The starting design is a nanobody set against a bacterial PemK-like protein, which it meets with all three CDR loops and part of its framework.

Target: MKNAGDVVLMPFPFTNLESSKKRPVLLLRKLDNSHDDWLVCMISSQLRQLDPDLDWVLSDSDPEFNNSGLKTSSVFRLSRIAVLDGSLLIGKLGEIPENQLSSLRHRIAD

Starting nanobody: DVQLQASGGGSVQAGGSLRLSCVASQNILTFLSMGWYRQVPGSQRERVALIADDIIKYAGSVEGRFTISRDNAKNSIYLQMNNLKPEDSAVYYCRAAGSRIYWGQGTQVTVSS

The two are predicted to dock like this:
């Protein structure tokens, strides 16, 4: 079962052969259509290319980190949202708290 | 703006074959997924086939009969439809998904018994 706020693995085909890797994404919300389409944002452990106005850093020292299922400090790239078919979900890693999810969804509405 | 041009529809007898094509106005590697959907009057569009990188998925009703493929050099996806049945009659739409969803205009497929 997929829920908004879940941190999940999905395929991410942005680059050539090396980009067929599985990537963590945050499920932001299910689209209001008859399909299993989800608005997602990418999650990366590469903290350098951070967008300071939109992206959110979850530090491995933050209390909510343990439930996220992530292995290291990560950036949630709200500057790089996309629509993904939920049938491509490989597995659930964890989740973020509802209050944090609400905060992130508010950022992308602005 | 992204444009998707679908073609290849038509009328065919049951058991026949058709090949649909969809040409995108931009490099299809910039999309996260592409696919084919179909709609009969009075129903919602249903997914028939999906391609995302190496992953291909089909609706159960068409698996083994339909094949989705991609040609990156031509910015195109295709749907080879074999052993067509009257229940395959519908308007077929090409879809691409990236930062948002893009739809083609649709192409009619009519299968007569």
């Amino acid at each position: 079962m997929k829920n908004a706020g879940d941190v999940v693995l999905m395929p991410f085909p942005f680059t050539n052969l090396e980009s067929s890797k599985k990537r963590p994404v945050l499920l932001l919300r299910k689209l209001d259509n008859s399909h299993d389409d989800w608005l997602v944002c990418m999650i990366s452990s590469q903290l350098r290319q951070l967008d300071p106005d939109l992206d959110w850093v979850l530090s491995d020292s933050d209390p909510e980190f343990n439930n996220s299922g992530l292995k290291t400090s990560s950036v949630f790239r709200l500057s790089r949202i996309a629509v993904l078919d939920g049938s491509l979900l490989i597995g659930k890693l964890g989740e973020i708290p509802e209050n944090q999810l609400s905060s992130l969804r508010h950022r992308i509405a602005d | 703006d992204v444009q998707l041009q679908a073609s290849g529809g038509g009328s065919v007898q049951a058991g026949g074959s058709l090949r649909l094509s969809c040409v995108a106005s931009q490099n299809i590697l910039t999309f996260l997924s592409m696919g084919w959907y179909r709609q009969v009057p009075g129903s919602q569009r249903e997914r028939v086939a999906l391609i995302a990188d190496d992953i291909i998925k089909y609706a159960g009703s068409v698996e083994g009969r339909f094949t989705i493929s991609r040609d990156n050099a031509k910015n195109s996806i295709y749907l080879q439809m074999n052993n067509l049945k009257p229940e395959d009659s519908a308007v077929y739409y090409c879809r691409a998904a990236g930062s948002r969803i893009y739809w083609g205009q649709g192409t009619q497929v009519t299968v007569s018994s």

Residues are numbered sequentially along each chain, not by an antibody scheme. The nanobody's Leu50, Ala52 and Ile55 gather around the target's helical Leu88, while its Gly98 makes a backbone hydrogen bond with Val83 on a target strand. Salt bridges join nanobody Arg47 to target Asp85 and nanobody Arg95 to target Asp37.

Every structure and outcome here is computed, and none is measured in the lab. Each design makes replacements in the nanobody and is compared with the reference, the best design up to that point.

## Design 1: Position 100

Problem: What does R100G do in CDR3?

Solution: It ranks higher and becomes the reference. Arg100 only grazes the target's Val83, as does Gly100, so the contacts leave the gain unexplained.

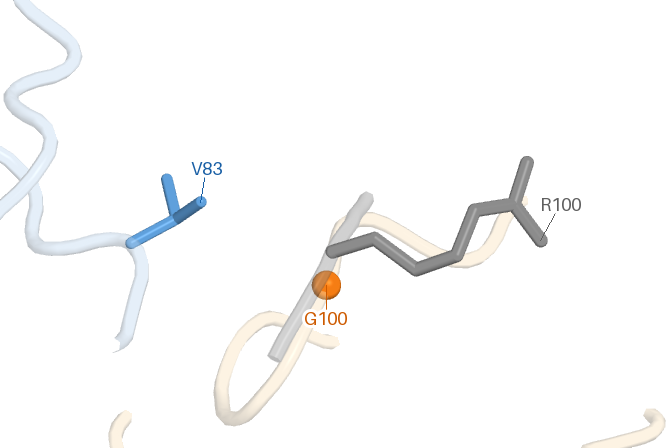
R100G near target Val83, with the old side chain gray, the new one orange and target residues blue. Dashes in these pictures mark polar contacts in a single prediction; only those that persist from model to model count as bonds in the text.

## Design 2: Position 57

Problem: How does K57Y fare in CDR2?

Solution: It ranks far lower. Lys57 rests against the target's Ser87, whereas the tyrosine variant cannot be placed reliably. A rigid ring may fit poorly where a flexible chain lay.

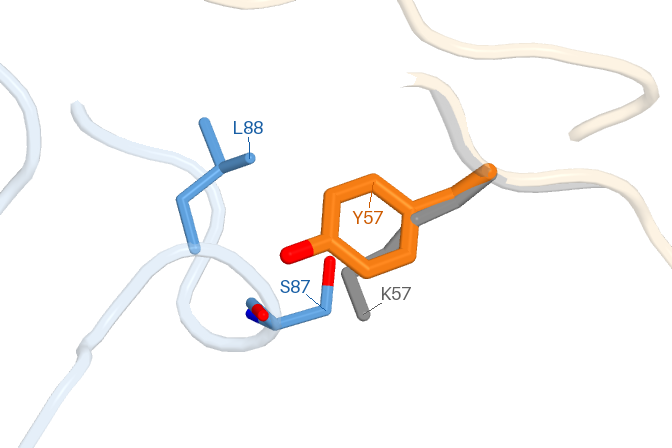
K57Y laid onto the earlier pose, with target Ser87 and Leu88.

## Design 3: Positions 29, 57 and 99

Problem: What happens with L29N, K57F and S99D together?

Solution: The set is predicted to be very harmful, and its pose is uncertain. Leu29 and Ser99 had only faint target contacts. A second ring at 57 is suspect, but is not tested alone.

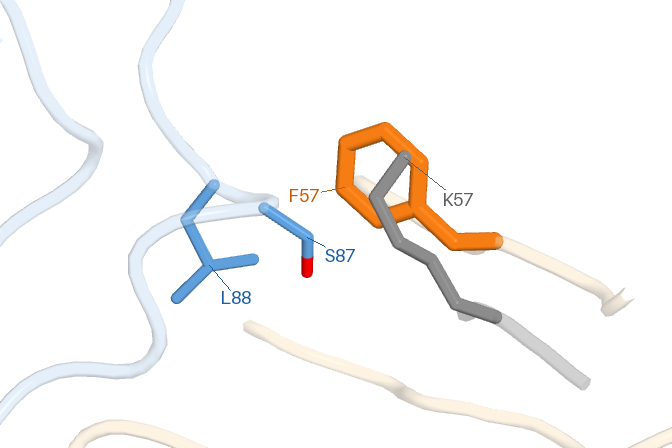
K57F beside target Ser87 and Leu88.

## Design 4: Positions 32, 97 and 100

Problem: What comes of combining L32Y, A97F and G100L?

Solution: The design ranks much lower, with no dependable pose. In the reference, Leu32 meets the target's Pro13 and Leu84, while Ala97 and Gly100 skim its Val83. All three replacements add bulk, so crowding is plausible.

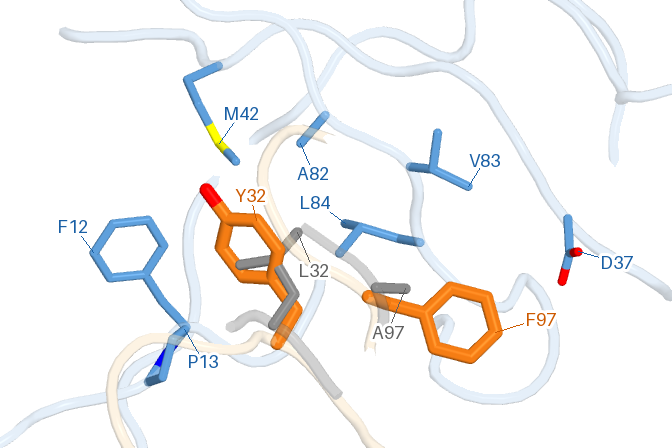
L32Y and A97F among target Phe12, Pro13, Asp37 and Ala82 to Leu84.

## Design 5: Position 95

Problem: What is the effect of R95Y in CDR3?

Solution: It is predicted to be strongly deleterious, leaving the pose unresolved. Tyrosine cannot reproduce Arg95's salt bridge with the target's Asp37, and its ring may also be awkward here.

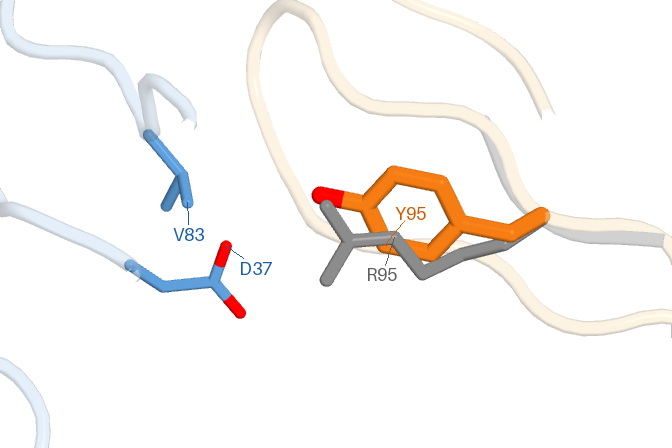
R95Y laid onto the earlier pose, with target Asp37 and Val83.

## Design 6: Position 29

Problem: How does CDR1 respond to L29W?

Solution: The replacement is predicted to be neutral and is not kept. Trp29 lies against the target's Phe14, which Leu29 only brushed, but nanobody Gln44 loses its hydrogen bond to target Ser34. The two may offset each other.

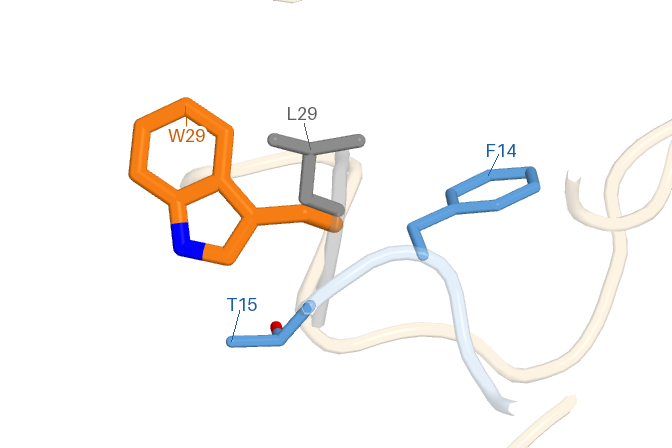
L29W near target Phe14 and Thr15.

## Design 7: Position 52

Problem: What does A52F do in CDR2?

Solution: It ranks far lower and yields no trustworthy pose. Ala52's methyl group already reaches the target's Leu88, so there is probably little room for a ring.

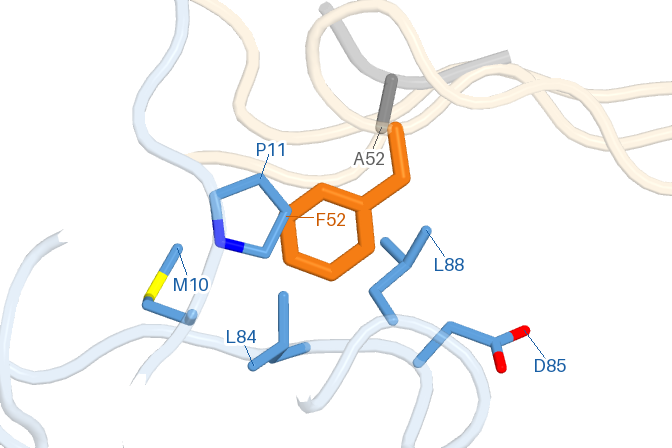
A52F laid onto the earlier pose, with target Met10, Pro11, Leu84, Asp85 and Leu88.

## Design 8: Position 52 again

Problem: And A52I?

Solution: This too is predicted to be very harmful, with the pose again in doubt. Isoleucine and phenylalanine are both hydrophobic, which points to size as the difficulty beside the target's Leu88.

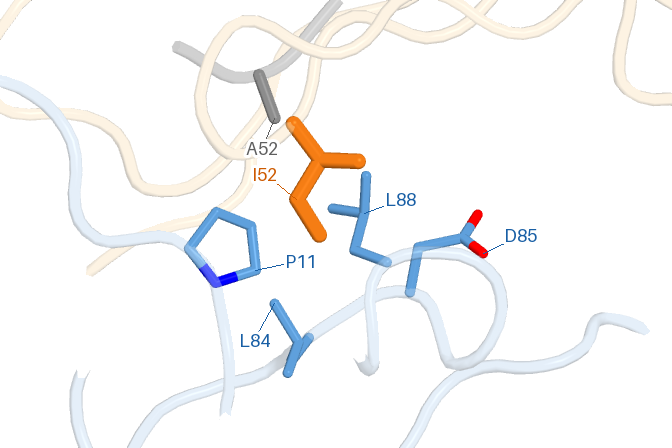
A52I laid onto the earlier pose, with target Pro11, Leu84, Asp85 and Leu88.

## Design 9: Positions 32 and 53

Problem: How do L32I and D53S fare together?

Solution: The pair ranks higher and becomes the reference. Ile32 contacts the target's Met10, where leucine met Pro13 and Leu84. Asp53 lay against target Pro13 and Phe14, while Ser53 only skims that loop. Removing a charge from nonpolar surroundings may help, though either replacement could be responsible.

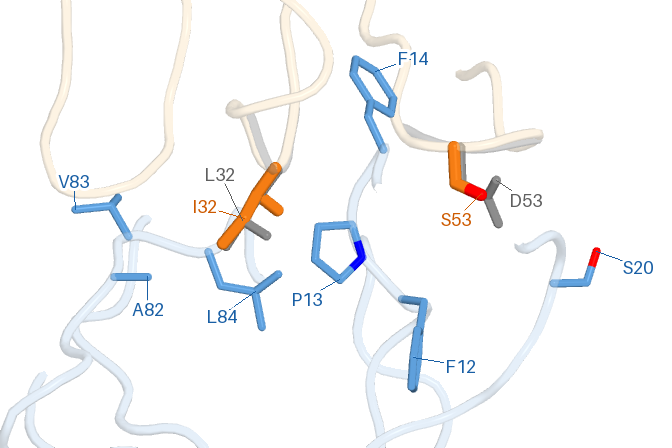
L32I and D53S with target Phe12 to Phe14, Ser20 and Ala82 to Leu84.

## Design 10: Positions 97 and 100

Problem: What follows from A97L with G100R?

Solution: The ranking drops steeply, and no reliable pose emerges. Both small residues sat at the edge of the target's Val83. As in design 4, enlarging them together may crowd CDR3.

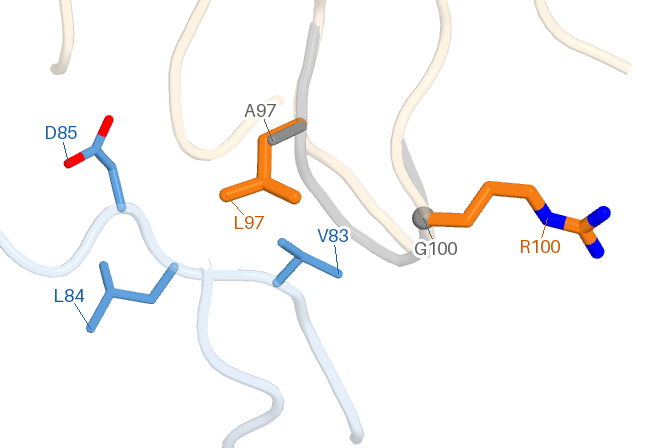
A97L and G100R laid onto the earlier pose, with target Val83 to Asp85.

## Design 11: Positions 32, 53 and 101

Problem: What do I32F, S53G and I101P do together?

Solution: They are predicted to be strongly deleterious. The pose shifts: Phe32 moves from the target's Met10 to Val83, Pro101 leaves Val83, and Gly53 grazes Pro13. Nanobody Arg95 and Gly98 gain hydrogen bonds, but Tyr37, Ile55 and Lys57 lose their contacts with target His35, Leu88 and Ser87.

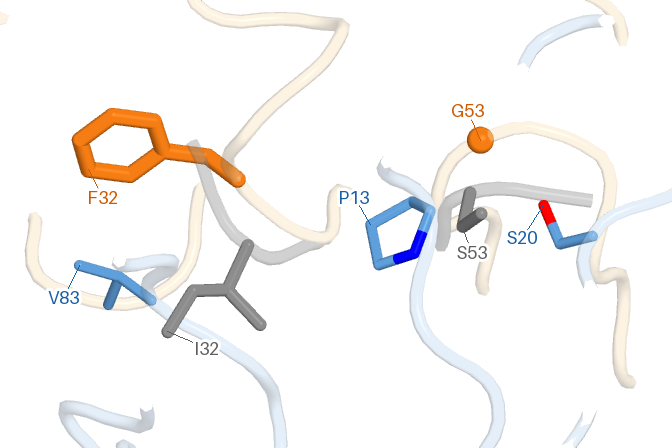
I32F and S53G, with the old binder laid onto the new pose, near target Pro13, Ser20 and Val83.

## Design 12: Positions 50 and 54

Problem: How does CDR2 take L50F and D54N?

Solution: The design ranks much lower. Phe50 keeps leucine's partners, target Asp85 and Leu88, but Asn54 lacks Asp54's hydrogen bond to target Ser20. Nanobody Arg47 also loses its bond to target Ser87, perhaps disturbed by the ring.

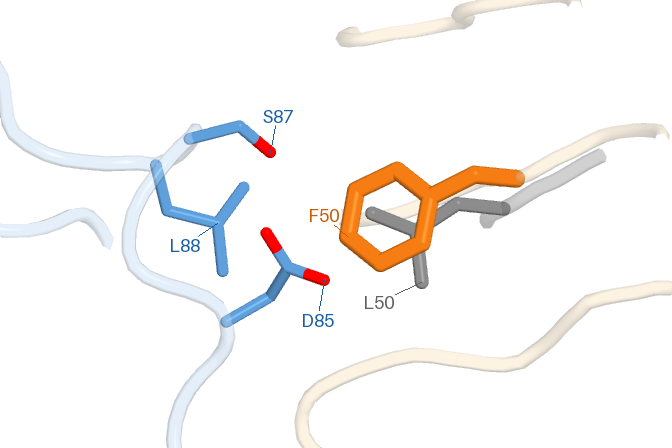
L50F beside target Asp85, Ser87 and Leu88.

## Design 13: Positions 32, 100 and 101

Problem: What about I32F, G100R and I101V?

Solution: Together they are predicted to be very harmful. Phe32 trades the target's Met10 for Pro13, Phe14, Met42, Ala82 and Leu84, while positions 100 and 101 keep their contacts with its Val83. Broader contact need not mean better fit, though the cause is not isolated.

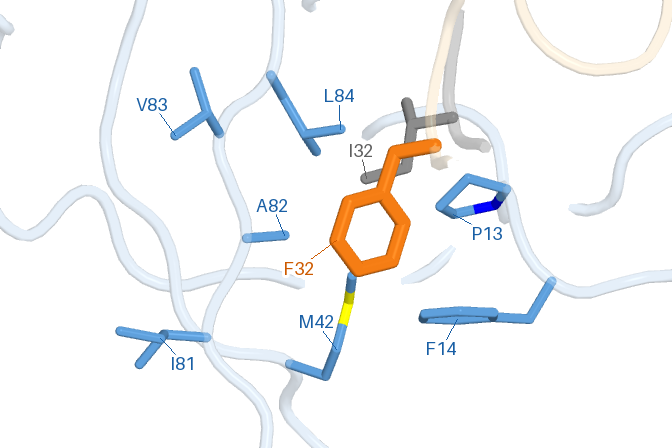
I32F among target Pro13, Phe14, Met42 and Ile81 to Leu84.

## Design 14: Positions 95 and 101

Problem: What results from R95M with I101V?

Solution: The pair ranks about level, so the reference stays. The pose is different: Met95 meets the target's Val83 with no salt bridge to Asp37, and Val101 leaves Val83 for Leu39 and a backbone bond with Ala109. This says little about whether the original pose can spare Arg95.

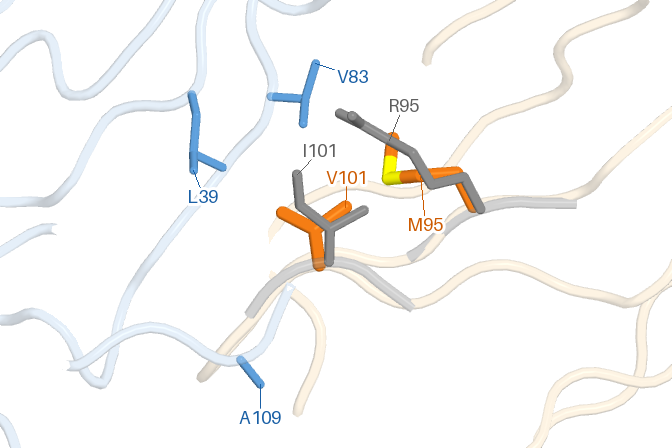
R95M and I101V, with the old binder laid onto the new pose, near target Leu39, Val83 and Ala109.

## Design 15: Positions 28, 54 and 57

Problem: How do I28D, D54S and K57R fare?

Solution: They rank lower. Asp28 drops isoleucine's faint contact with target Phe14, Ser54 loses the bond to target Ser20, and Arg57 hydrogen-bonds to the backbone of target Ser87. Nanobody Phe31 gains a backbone bond with Phe14, among other new contacts, so the decline has no clear explanation.

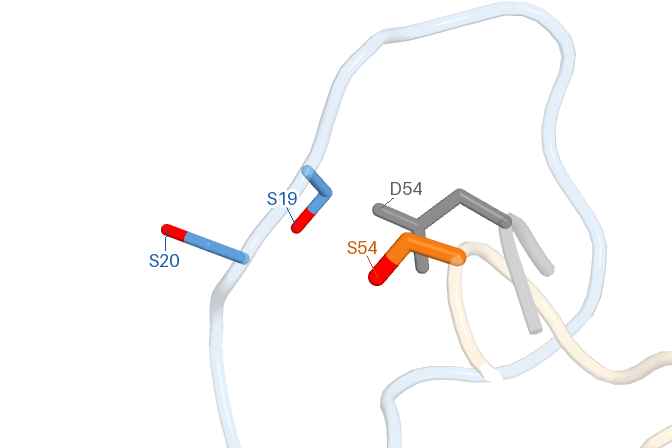
D54S near target Ser19 and Ser20.

## Design 16: Positions 28, 54 and 99

Problem: What happens with I28D, D54G and S99D?

Solution: The set is predicted to be beneficial and becomes the reference. Asp28 has no stable target contact, Gly54 gives up the bond to target Ser20, and Asp99 skims target Ile81 and Ala82 as serine did. The gain may be indirect: nanobody Phe31 now meets target Phe14 through both packing and a backbone bond, and Ala52 reaches target Pro11.

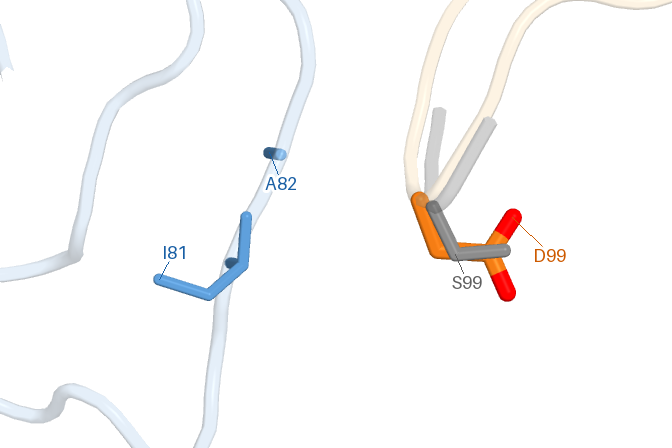
S99D near target Ile81 and Ala82.

## Design 17: Position 31

Problem: What does F31M do in CDR1?

Solution: It ranks far lower. Met31 retains both the backbone bond and the packing with target Phe14, so no lost contact explains this. A flat aromatic ring may simply match Phe14 better than a flexible chain does.

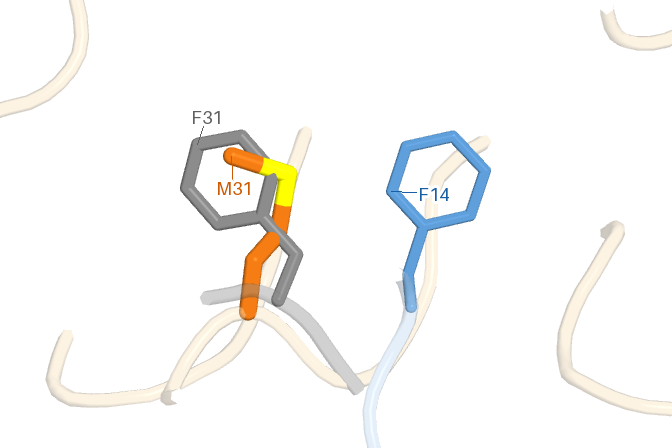
F31M beside target Phe14.

## Design 18: Positions 32 and 100

Problem: What comes of I32S with G100R?

Solution: The pair is predicted to be strongly deleterious. Ser32 keeps the target's Pro13, reaches Leu84 and bonds to the backbone of Val83, but loses Met10. Packing of nanobody Phe31 with Phe14 and Ala52 with Pro11 also disappears. Arg100, like glycine, just grazes Val83.

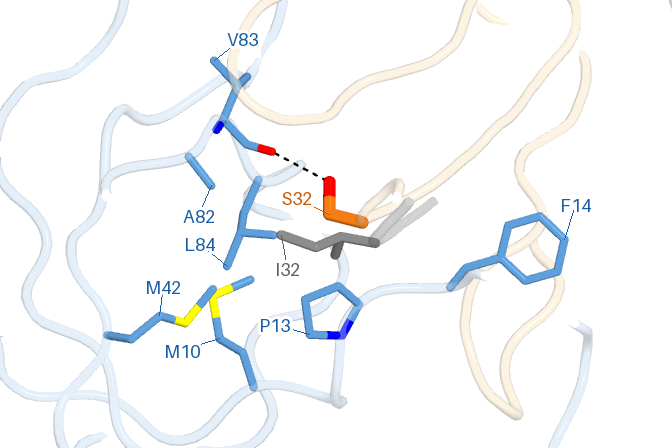
I32S among target Met10, Pro13, Phe14, Met42 and Ala82 to Leu84.

## Design 19: Position 100

Problem: What does G100R do alone?

Solution: It is predicted to be harmless, with the same faint contact to target Val83, and the reference stays. Glycine's early advantage thus seems to depend on context. This also points to I32S as the trouble in design 18, probably because serine fills a hydrophobic site poorly.

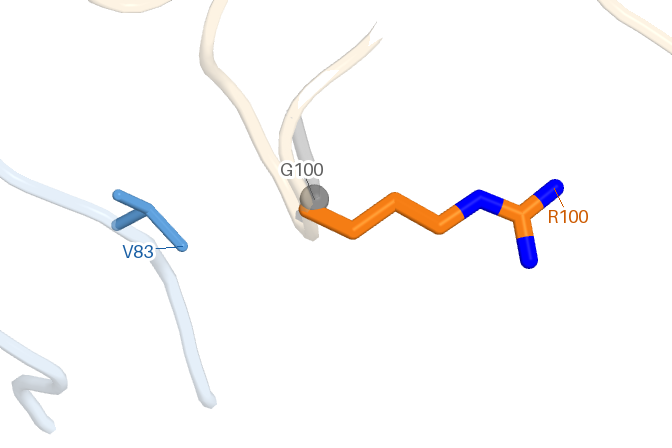
G100R near target Val83.

## What the target wants

The best design overall is design 16, which carries I28D, L32I, D53S, D54G, S99D and R100G. It ranks far higher than the start, and its interface is predicted with confidence.

Final nanobody: DVQLQASGGGSVQAGGSLRLSCVASQNDLTFISMGWYRQVPGSQRERVALIASGIIKYAGSVEGRFTISRDNAKNSIYLQMNNLKPEDSAVYYCRAAGDGIYWGQGTQVTVSS

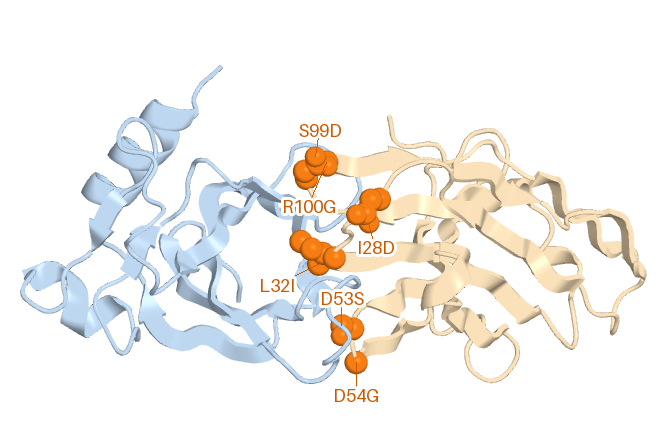
The final complex, with the target pale blue, the nanobody pale orange and side chains that differ from the start as orange spheres.

The predictions favor close hydrophobic fit in two areas. At the target's Met10, Pro13 and Phe14, they favor an aromatic nanobody Phe31 and a medium-sized aliphatic residue such as Ile32. Around the target's Leu88, they favor Leu50, Ile55 and a small Ala52, with a flexible Lys57 beside target Ser87.

The favored pose also keeps nanobody Arg47 paired with target Asp85, Arg95 with target Asp37, and both Gly98 and Ile101 against target Val83. Small, uncharged residues at nanobody 53 and 54 appear in the improved designs, though only alongside other replacements.

The predictions argue against bulk at nanobody 52, rings at 57 or 95, methionine at 31 and serine at 32. Rings at 32 or 50 and larger residues at 97 also look unfavorable, on the weaker evidence of combined replacements.